# Redesigning a minibinder for a Rhizobium acetyltransferase

The target was an acetyltransferase (GNAT) family protein from Rhizobium.

Target sequence: MAMQLVKVTEAHHWDAYHNIRQLVLYDLRGRDGYDPQHPDEYRDDRVPLLLLQNGVPVGTVRLDPVESERGIVHMVAILPSLQRQGIGRVMMLALEALALDNALGKLELYADPGAVGFYEKLGWSMTDAHRPSPLITRMIPSSQTS

Starting binder sequence: MKKEIEFNLKAKVKRKNLREFVEDVVELMLEVGEEKGIPPLYAILKVDRYDGSDEVTLSVYVPADKSSKEEVKELMSKVEKIVKKSR

Here is the predicted structure of the unmutated complex.
Amino acid sequence: MAMQLVKVTEAHHWDAYHNIRQLVLYDLRGRDGYDPQHPDEYRDDRVPLLLLQNGVPVGTVRLDPVESERGIVHMVAILPSLQRQGIGRVMMLALEALALDNALGKLELYADPGAVGFYEKLGWSMTDAHRPSPLITRMIPSSQTS
Amino acid sequence: MKKEIEFNLKAKVKRKNLREFVEDVVELMLEVGEEKGIPPLYAILKVDRYDGSDEVTLSVYVPADKSSKEEVKELMSKVEKIVKKSR
């Protein structure tokens, strides 16, 4: 089983990226209003990513590098499957590796409350629970002390 | 990929069946990727809503130089069975 997290650059990767987001975060939730043309998606300081399983697009995430060697993680979406959470775990671990390659030592996301346990199993920690979507933080281990 | 073949299938899928339809299509795509060794097989599921109906467009992109017509026809036949189940 070959899993690869790739930066979205080709037209069909963009199509899959927007399709997965539209489907998972909107259509399956009964929501309208996804805007694939929103200019934020195409800024050169955003890292749109697509997870491929044996070449099949199965998930999306966007990484926004910000100051202080941090990355904000947005719009995590995994196609529903009979396989529990294995795809999501692979994507988040690959994202951590990519973040280190971009000199980011810390990742942050605002998690749906039902997903906090998933992130905690991956070594993320809730750092602000007093929000409707808790702030969850990952300090990324490095092979080198600075 | 420089050259790709696109196939489109439009089908009406009841909203109550939409999640199961998506799960079935995803499972099929993963099975094909594991069994056939077909280099990148891309499937895009797009839900279009027209006047309260749910219409699903499945677009399949295969490399023109690495996939046979027979393999693509077999895939589309399997997708059609999933569509019939989801109506």
């Amino acid at each position: 089983m070959a899993m690869q997290l790739v930066k979205v650059t080709e037209a069909h990767h963009w199509d899959a990226y927007h399709n997965i987001r539209q489907l998972v975060l909107y259509d399956l939730r009964g929501r309208d209003g996804y805007d694939p043309q929103h200019p934020d998606e195409y800024r050169d300081d955003r890292v749109p990513l697509l997870l491929l399983q044996n070449g099949v697009p199965v998930g999306t995430v966007r990484l926004d590098p910000v100051e202080s060697e941090r990355g904000i993680v947005h719009m995590v979406a995994i196609l529903p499957s009979l396989q529990r959470q294995g795809i999501g775990r692979v994507m988040m671990l690959a994202l951590e590796a990519l973040a280190l390659d971009n000199a980011l030592g810390k990742l942050e996301l605002y998690a749906d409350p039902g997903a906090v346990g998933f992130y905690e199993k991956l070594g993320w920690s809730m750092t602000d629970a007093h929000r409707p979507s808790p702030l969850i933080t990952r300090m990324i281990p490095s092979s080198q002390t600075s | 990929m420089k050259k790709e073949i696109e196939f489109n299938l439009k089908a009406k899928v009841k909203r109550k069946n939409l999640r199961e339809f998506v799960e079935d299509v995803v499972e099929l795509m993963l099975e094909v990727g594991e069994e056939k060794g077909i280099p990148p097989l891309y499937a895009i599921l797009k839900v279009d809503r027209y006047d309260g109906s749910d219409e699903v467009t499945l677009s399949v992109y295969v490399p023109a130089d690495k996939s046979s017509k027979e393999e693509v026809k077999e895939l589309m036949s399997k997708v059609e069975k999933i569509v019939k189940k989801s109506r």

None of these binders was made or tested; their structures and binding effects are all predictions.

## P40Y

Let's begin in a binder loop, where P40 grazed the target's G55. With tyrosine there, the candidate was predicted to bind more weakly and was set aside. It could not be placed reliably on the target; perhaps the loop needed proline's rigidity or lacked room for a large ring.

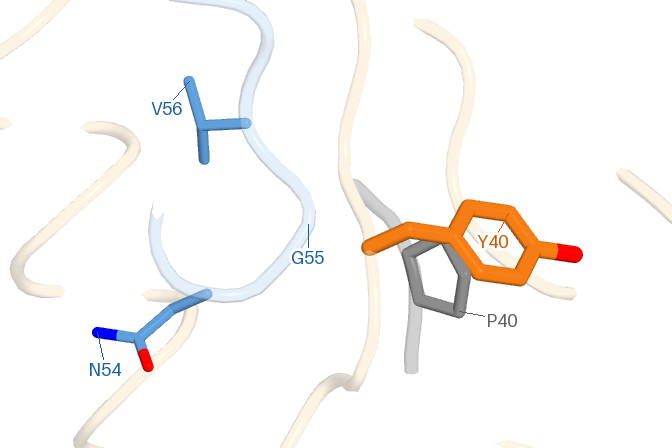
P40Y is overlaid on the parent pose near target N54, G55 and V56, with the old side chain gray, the new one orange and target residues blue. The close-ups each come from a single predicted structure, whose polar contacts are dashed; some don't hold up in repeat predictions, and the text doesn't count them.

## I44L

On the binder's second strand, I44 only brushed the target's N19. Leucine was predicted to bind more tightly, and this candidate became the parent sequence. L44 rested against target D15 and N19, while binder E23, L30 and P40 gained packing elsewhere. Moving the side chain's branch one carbon outward probably improved the fit against the target helix.

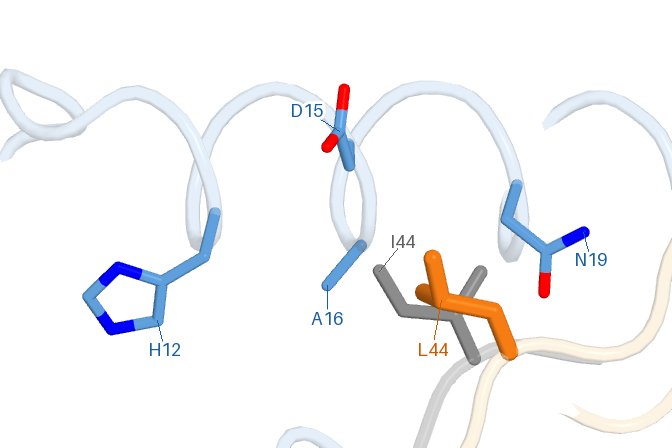
I44L is shown with target H12, D15, A16 and N19.

## E23A+L30V

In the binder's first helix, E23 lay against target P80 and S81 and formed a salt bridge with R84, while L30 met target Q53, V56 and L82. Shortening both gave much weaker predicted binding, so neither replacement was kept. No dependable bound arrangement emerged. Lost charge or lost reach could have been responsible.

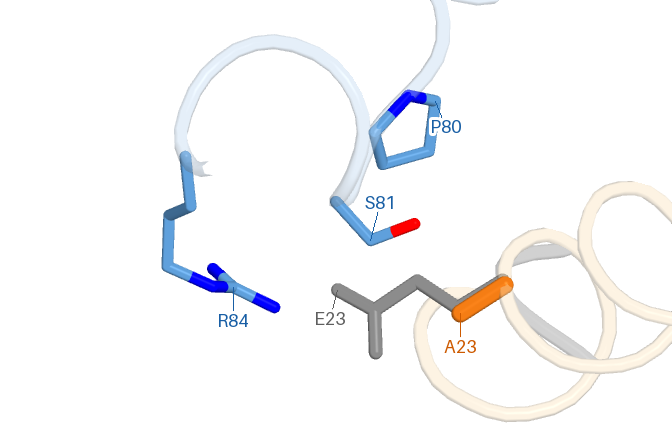
E23A is superimposed on the parent pose beside target P80, S81 and R84.

## L41N+L45N

Binder loop residue L41 skimmed target G55, V56 and P57. On the second strand, L45 touched target L23 and made a backbone hydrogen bond to N19. The double asparagine candidate was predicted to bind far more weakly and was dropped. Its placement was uncertain, plausibly because small polar amides were poor partners for those hydrophobic surfaces.

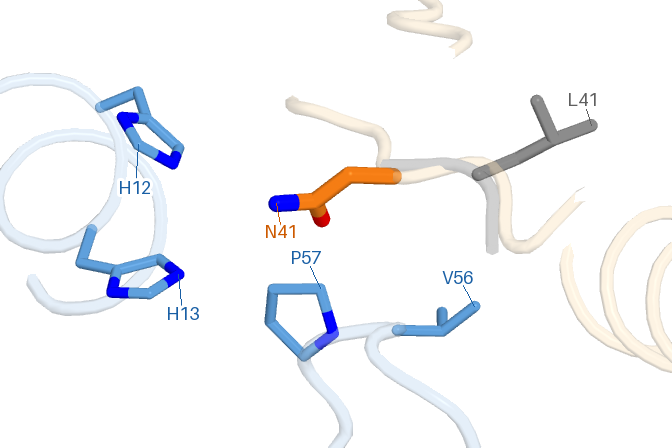
L41N is laid onto the parent pose near target H12, H13, V56 and P57.

## L18Y+L45H

Here rings replaced two binder leucines: L18, which met target L28 from the first helix, and L45, beside target L23 and N19. Predicted binding weakened sharply, and the parent sequence stayed. With no trustworthy complex to inspect, we could only suspect that flat, more polar rings fitted the target's leucines badly.

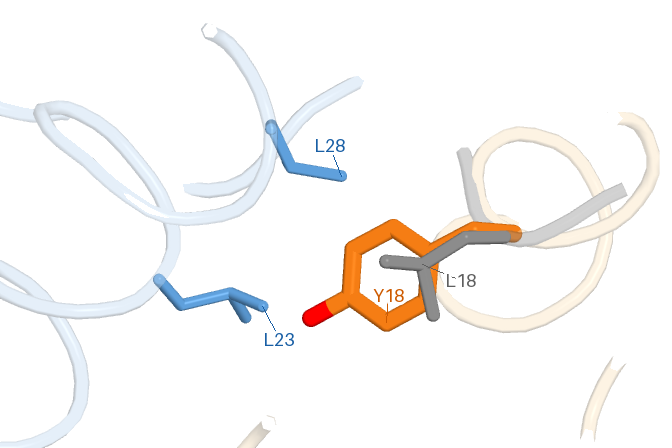
L18Y is overlaid on the parent pose with target L23 and L28.

## I38M+L45I

Binder loop residue I38 had no lasting target contact, whereas L45 still engaged target L23 and N19. This candidate was predicted to bind far more tightly, and both replacements entered the parent sequence.

M38 made no steady contact either, and I45 kept leucine's interactions. Elsewhere, binder E27 gained packing with target Q83 and a salt bridge to R84, binder E23 traded target S81 for L82, and binder P40 lost its packing with target G55. Isoleucine favors strands and may have steadied the hydrogen-bonded backbone, but its effect was not separated from methionine's.

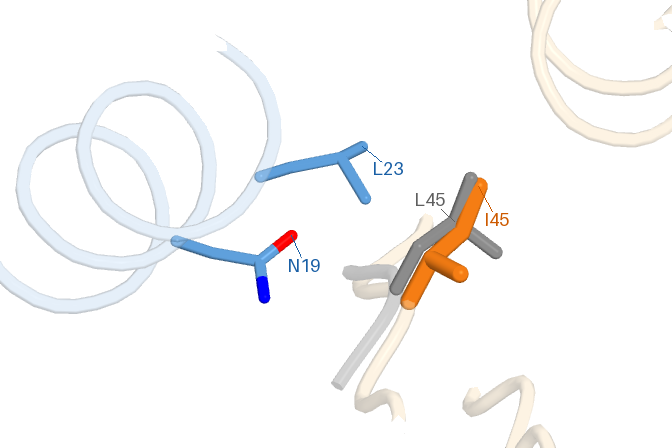
L45I is shown beside target N19 and L23.

## L44M

Back on the second strand, binder L44 now nestled against target D15, A16 and N19. Methionine was predicted to bind much more weakly, so leucine stayed. M44 reached D15 and N19 but lost A16. Since isoleucine had also fared worse than leucine, this site apparently responded to shape as well as hydrophobicity.

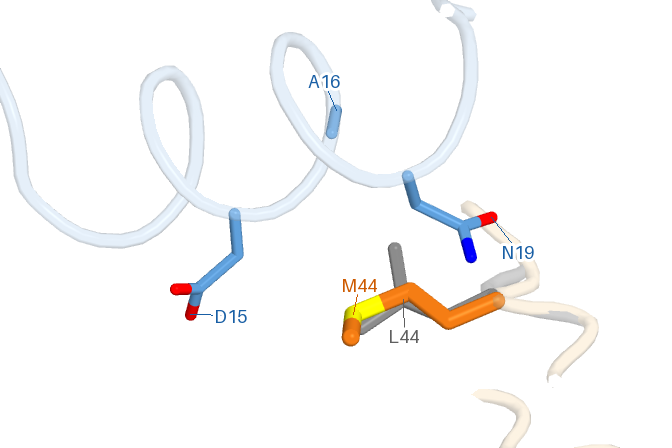
L44M appears with target D15, A16 and N19.

## E23I+E31Y

These replacements removed two glutamates from the binder's first helix: E23, against target P80 and L82, and E31, at the fringe of target R84. The candidate was predicted to bind far more weakly and was discarded. It had no well-defined position on the target. Removing negative charge near that arginine may have hurt, as may the added bulk.

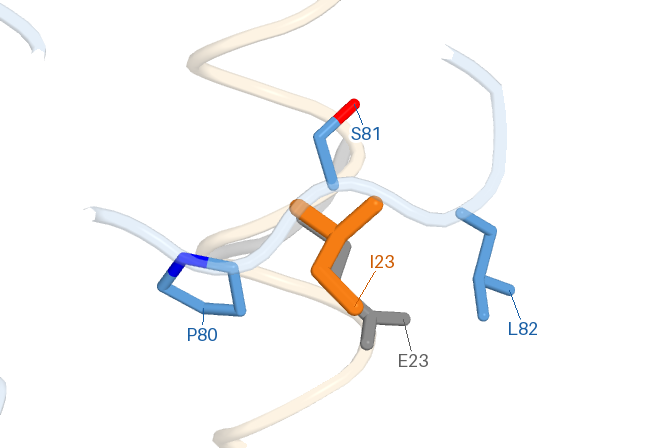
E23I is superimposed on the parent pose near target P80, S81 and L82.

## K2M

K2 sat in a loop at the binder's amino terminus, without a persistent target partner. Methionine left predicted binding about the same and was not adopted. It found no partner either, which likely explained the indifference.

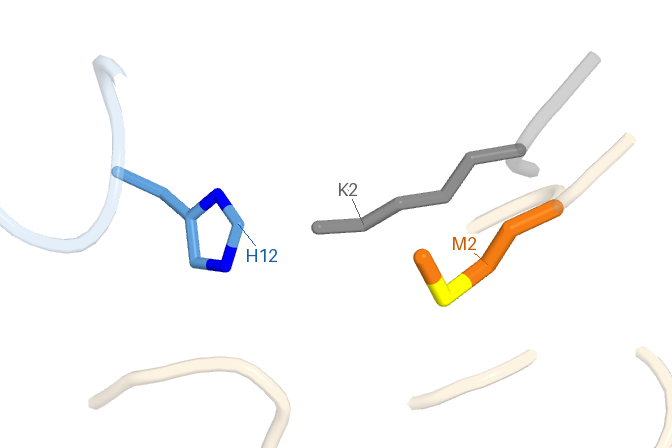
K2M is shown with target H12.

## R19K+V22Q

In the binder's first helix, R19 lightly touched target L28 and P80, and V22 sat against target L23 and P80. Together, the replacements were predicted to bind much more weakly, leaving the parent sequence unchanged. The binding geometry was unresolved. A polar glutamine between hydrophobic residues seemed the likelier problem, although the lysine could not be cleared.

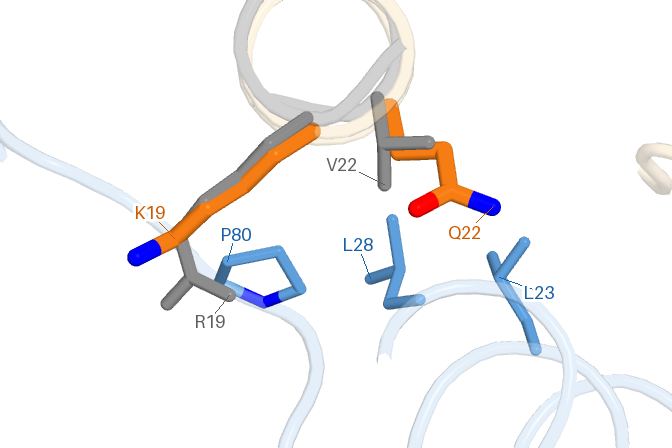
R19K+V22Q is laid onto the parent pose with target L23, L28 and P80.

## G33L+E34S

Farther along that binder helix, G33 grazed target N54 and V56, and E34 formed a salt bridge with target R84. Far weaker predicted binding ruled this pair out. L33 only brushed target V56, and S34 hydrogen-bonded to target N54 in place of the bridge. The binder shifted, gaining some contacts but losing others, including V22 with target P80 and E27 with target Q83. Either the lost charge or leucine's bulk might have moved it.

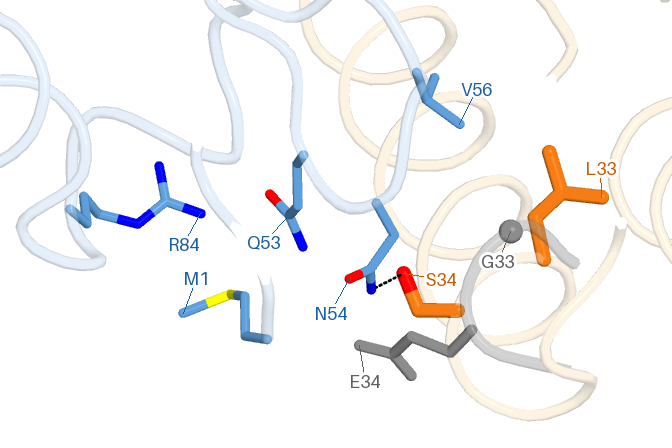
G33L+E34S appears with target M1, Q53, N54, V56 and R84.

## M29A+E34D

This candidate shortened binder M29, which skimmed target V56, and E34, the partner of target R84. It was predicted to bind far more weakly and was not kept. A29 had no steady contact, and D34 hydrogen-bonded to target N54 instead of bridging. Binder E27 and L30 also lost their interactions with target R84, and binder Y42 lost target H12. Position 34 may have needed glutamate's length as well as its charge, though the alanine clouded that reading.

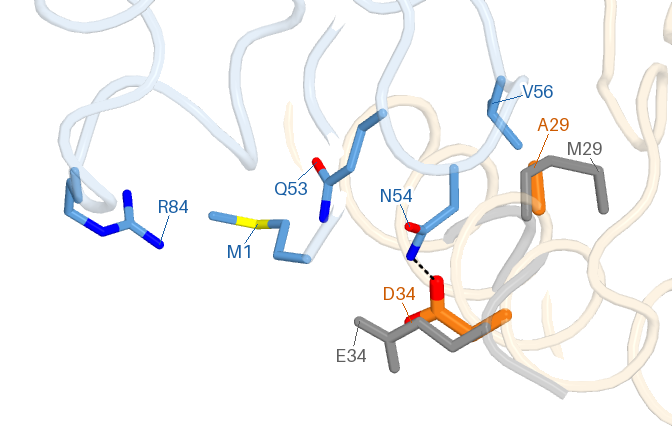
M29A+E34D is shown with target M1, Q53, N54, V56 and R84.

## V22F+L30Y

Aromatic rings next replaced binder V22, against target L23 and P80, and binder L30, among target Q53, V56, V58 and R84. Binding was predicted to be much weaker, so the parent sequence stood. The candidate could not be positioned with confidence, possibly because one or both rings crowded already filled spaces.

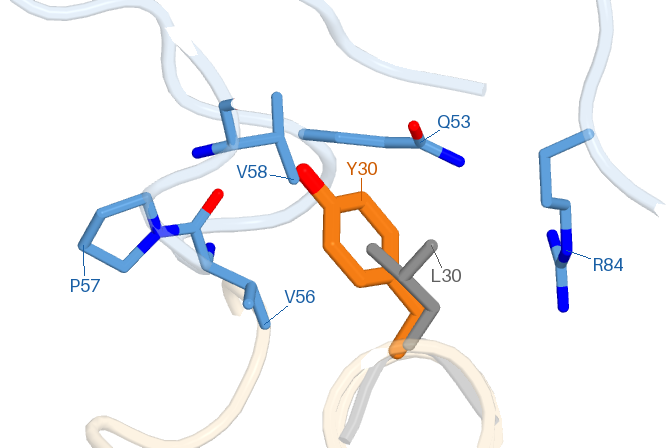
L30Y is overlaid on the parent pose among target Q53, V56, P57, V58 and R84.

## E27Q+Y42E

Binder E27 touched target Q83 and paired with R84, while binder loop residue Y42 leaned on target H12 and P57. The candidate was predicted to bind far more weakly and was set aside. Its contacts could not be assigned reliably. Glutamine could not form a salt bridge and glutamate offered no aromatic surface, so either loss might have mattered.

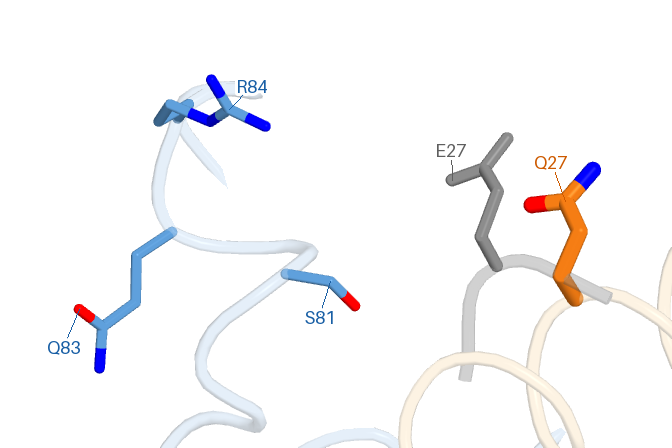
E27Q appears beside target S81, Q83 and R84.

## V47L+Y61I

V47, on the binder's second strand, met target D27; Y61, on the third, had no regular target contact. This pair was predicted to bind more tightly and joined the parent sequence.

L47 still met target D27, and I61 stayed out of steady contact. Binder V22, M29 and P40 gained packing with target L28, V56 and G55, respectively. Meanwhile, binder Y42 lost target H12, and binder R49 lost its hydrogen bond to the backbone of target D27. The longer leucine may have reseated the interface, but I61 could also have acted through the fold.

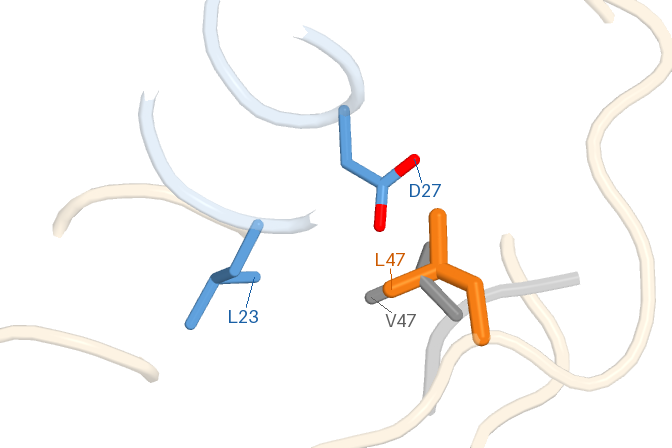
V47L is shown with target L23 and D27.

## E23A

Binder E23, resting against target P80 and L82, was now replaced on its own. Alanine was predicted to bind much more weakly, so glutamate remained. Yet A23 kept both contacts and added target S81. Elsewhere, binder V22, Y42 and L44 lost target L28, V56 and A16, respectively, while binder R19 gained target P80 and Y42 regained target H12. These mixed changes did not readily explain so large a drop.

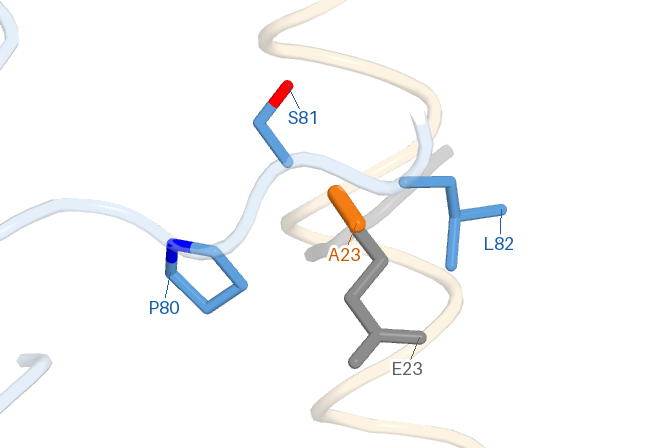
E23A appears with target P80, S81 and L82.

## I38M+I44L+L45I+V47L+Y61I

The best design carried these five replacements. It was predicted to bind far more tightly than the start, with a confidently modelled interface.

Final binder sequence: MKKEIEFNLKAKVKRKNLREFVEDVVELMLEVGEEKGMPPLYALIKLDRYDGSDEVTLSVIVPADKSSKEEVKELMSKVEKIVKKSR

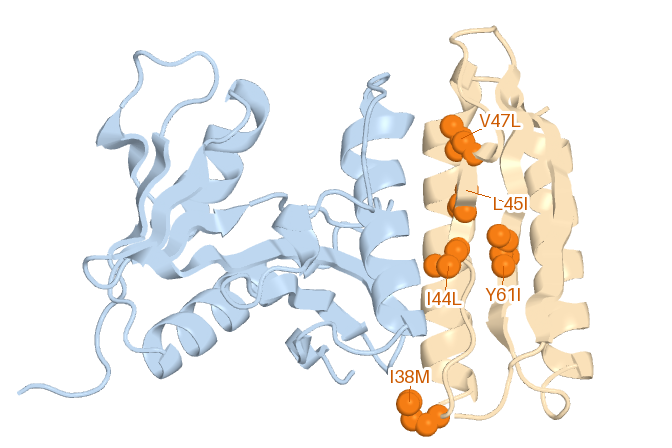
The final complex shows the target in pale blue and the binder in pale orange, with side chains that differ from the start as orange spheres.

So what did the predictions favor? Along the binder's first helix, they favored moderately sized hydrophobic residues: L18 and V22 at the target patch of L23, L28 and P80, V26 against target L79, and M29 and L30 against target V56 and Q53. They also favored glutamate at binder position 23 and, on evidence from paired replacements only, at 27 and 34 near target R84.

On the binder's second strand, the preferred design had branched aliphatic residues: L44 against target D15, A16 and N19, I45 with its backbone bonded to target N19, and L47 against target D27. In the loops, binder P40 and the aromatic Y42 covered target G55 through P57, and binder Y50 hydrogen-bonded to the backbone of target G30.

The clearest things to avoid in the binder were alanine at 23, methionine at 44 and tyrosine at 40. With less certainty about individual blame, the predictions also argued against polar or aromatic side chains at 22 and 45, resizing L30, and shortening or neutralizing the glutamates near the target's R84.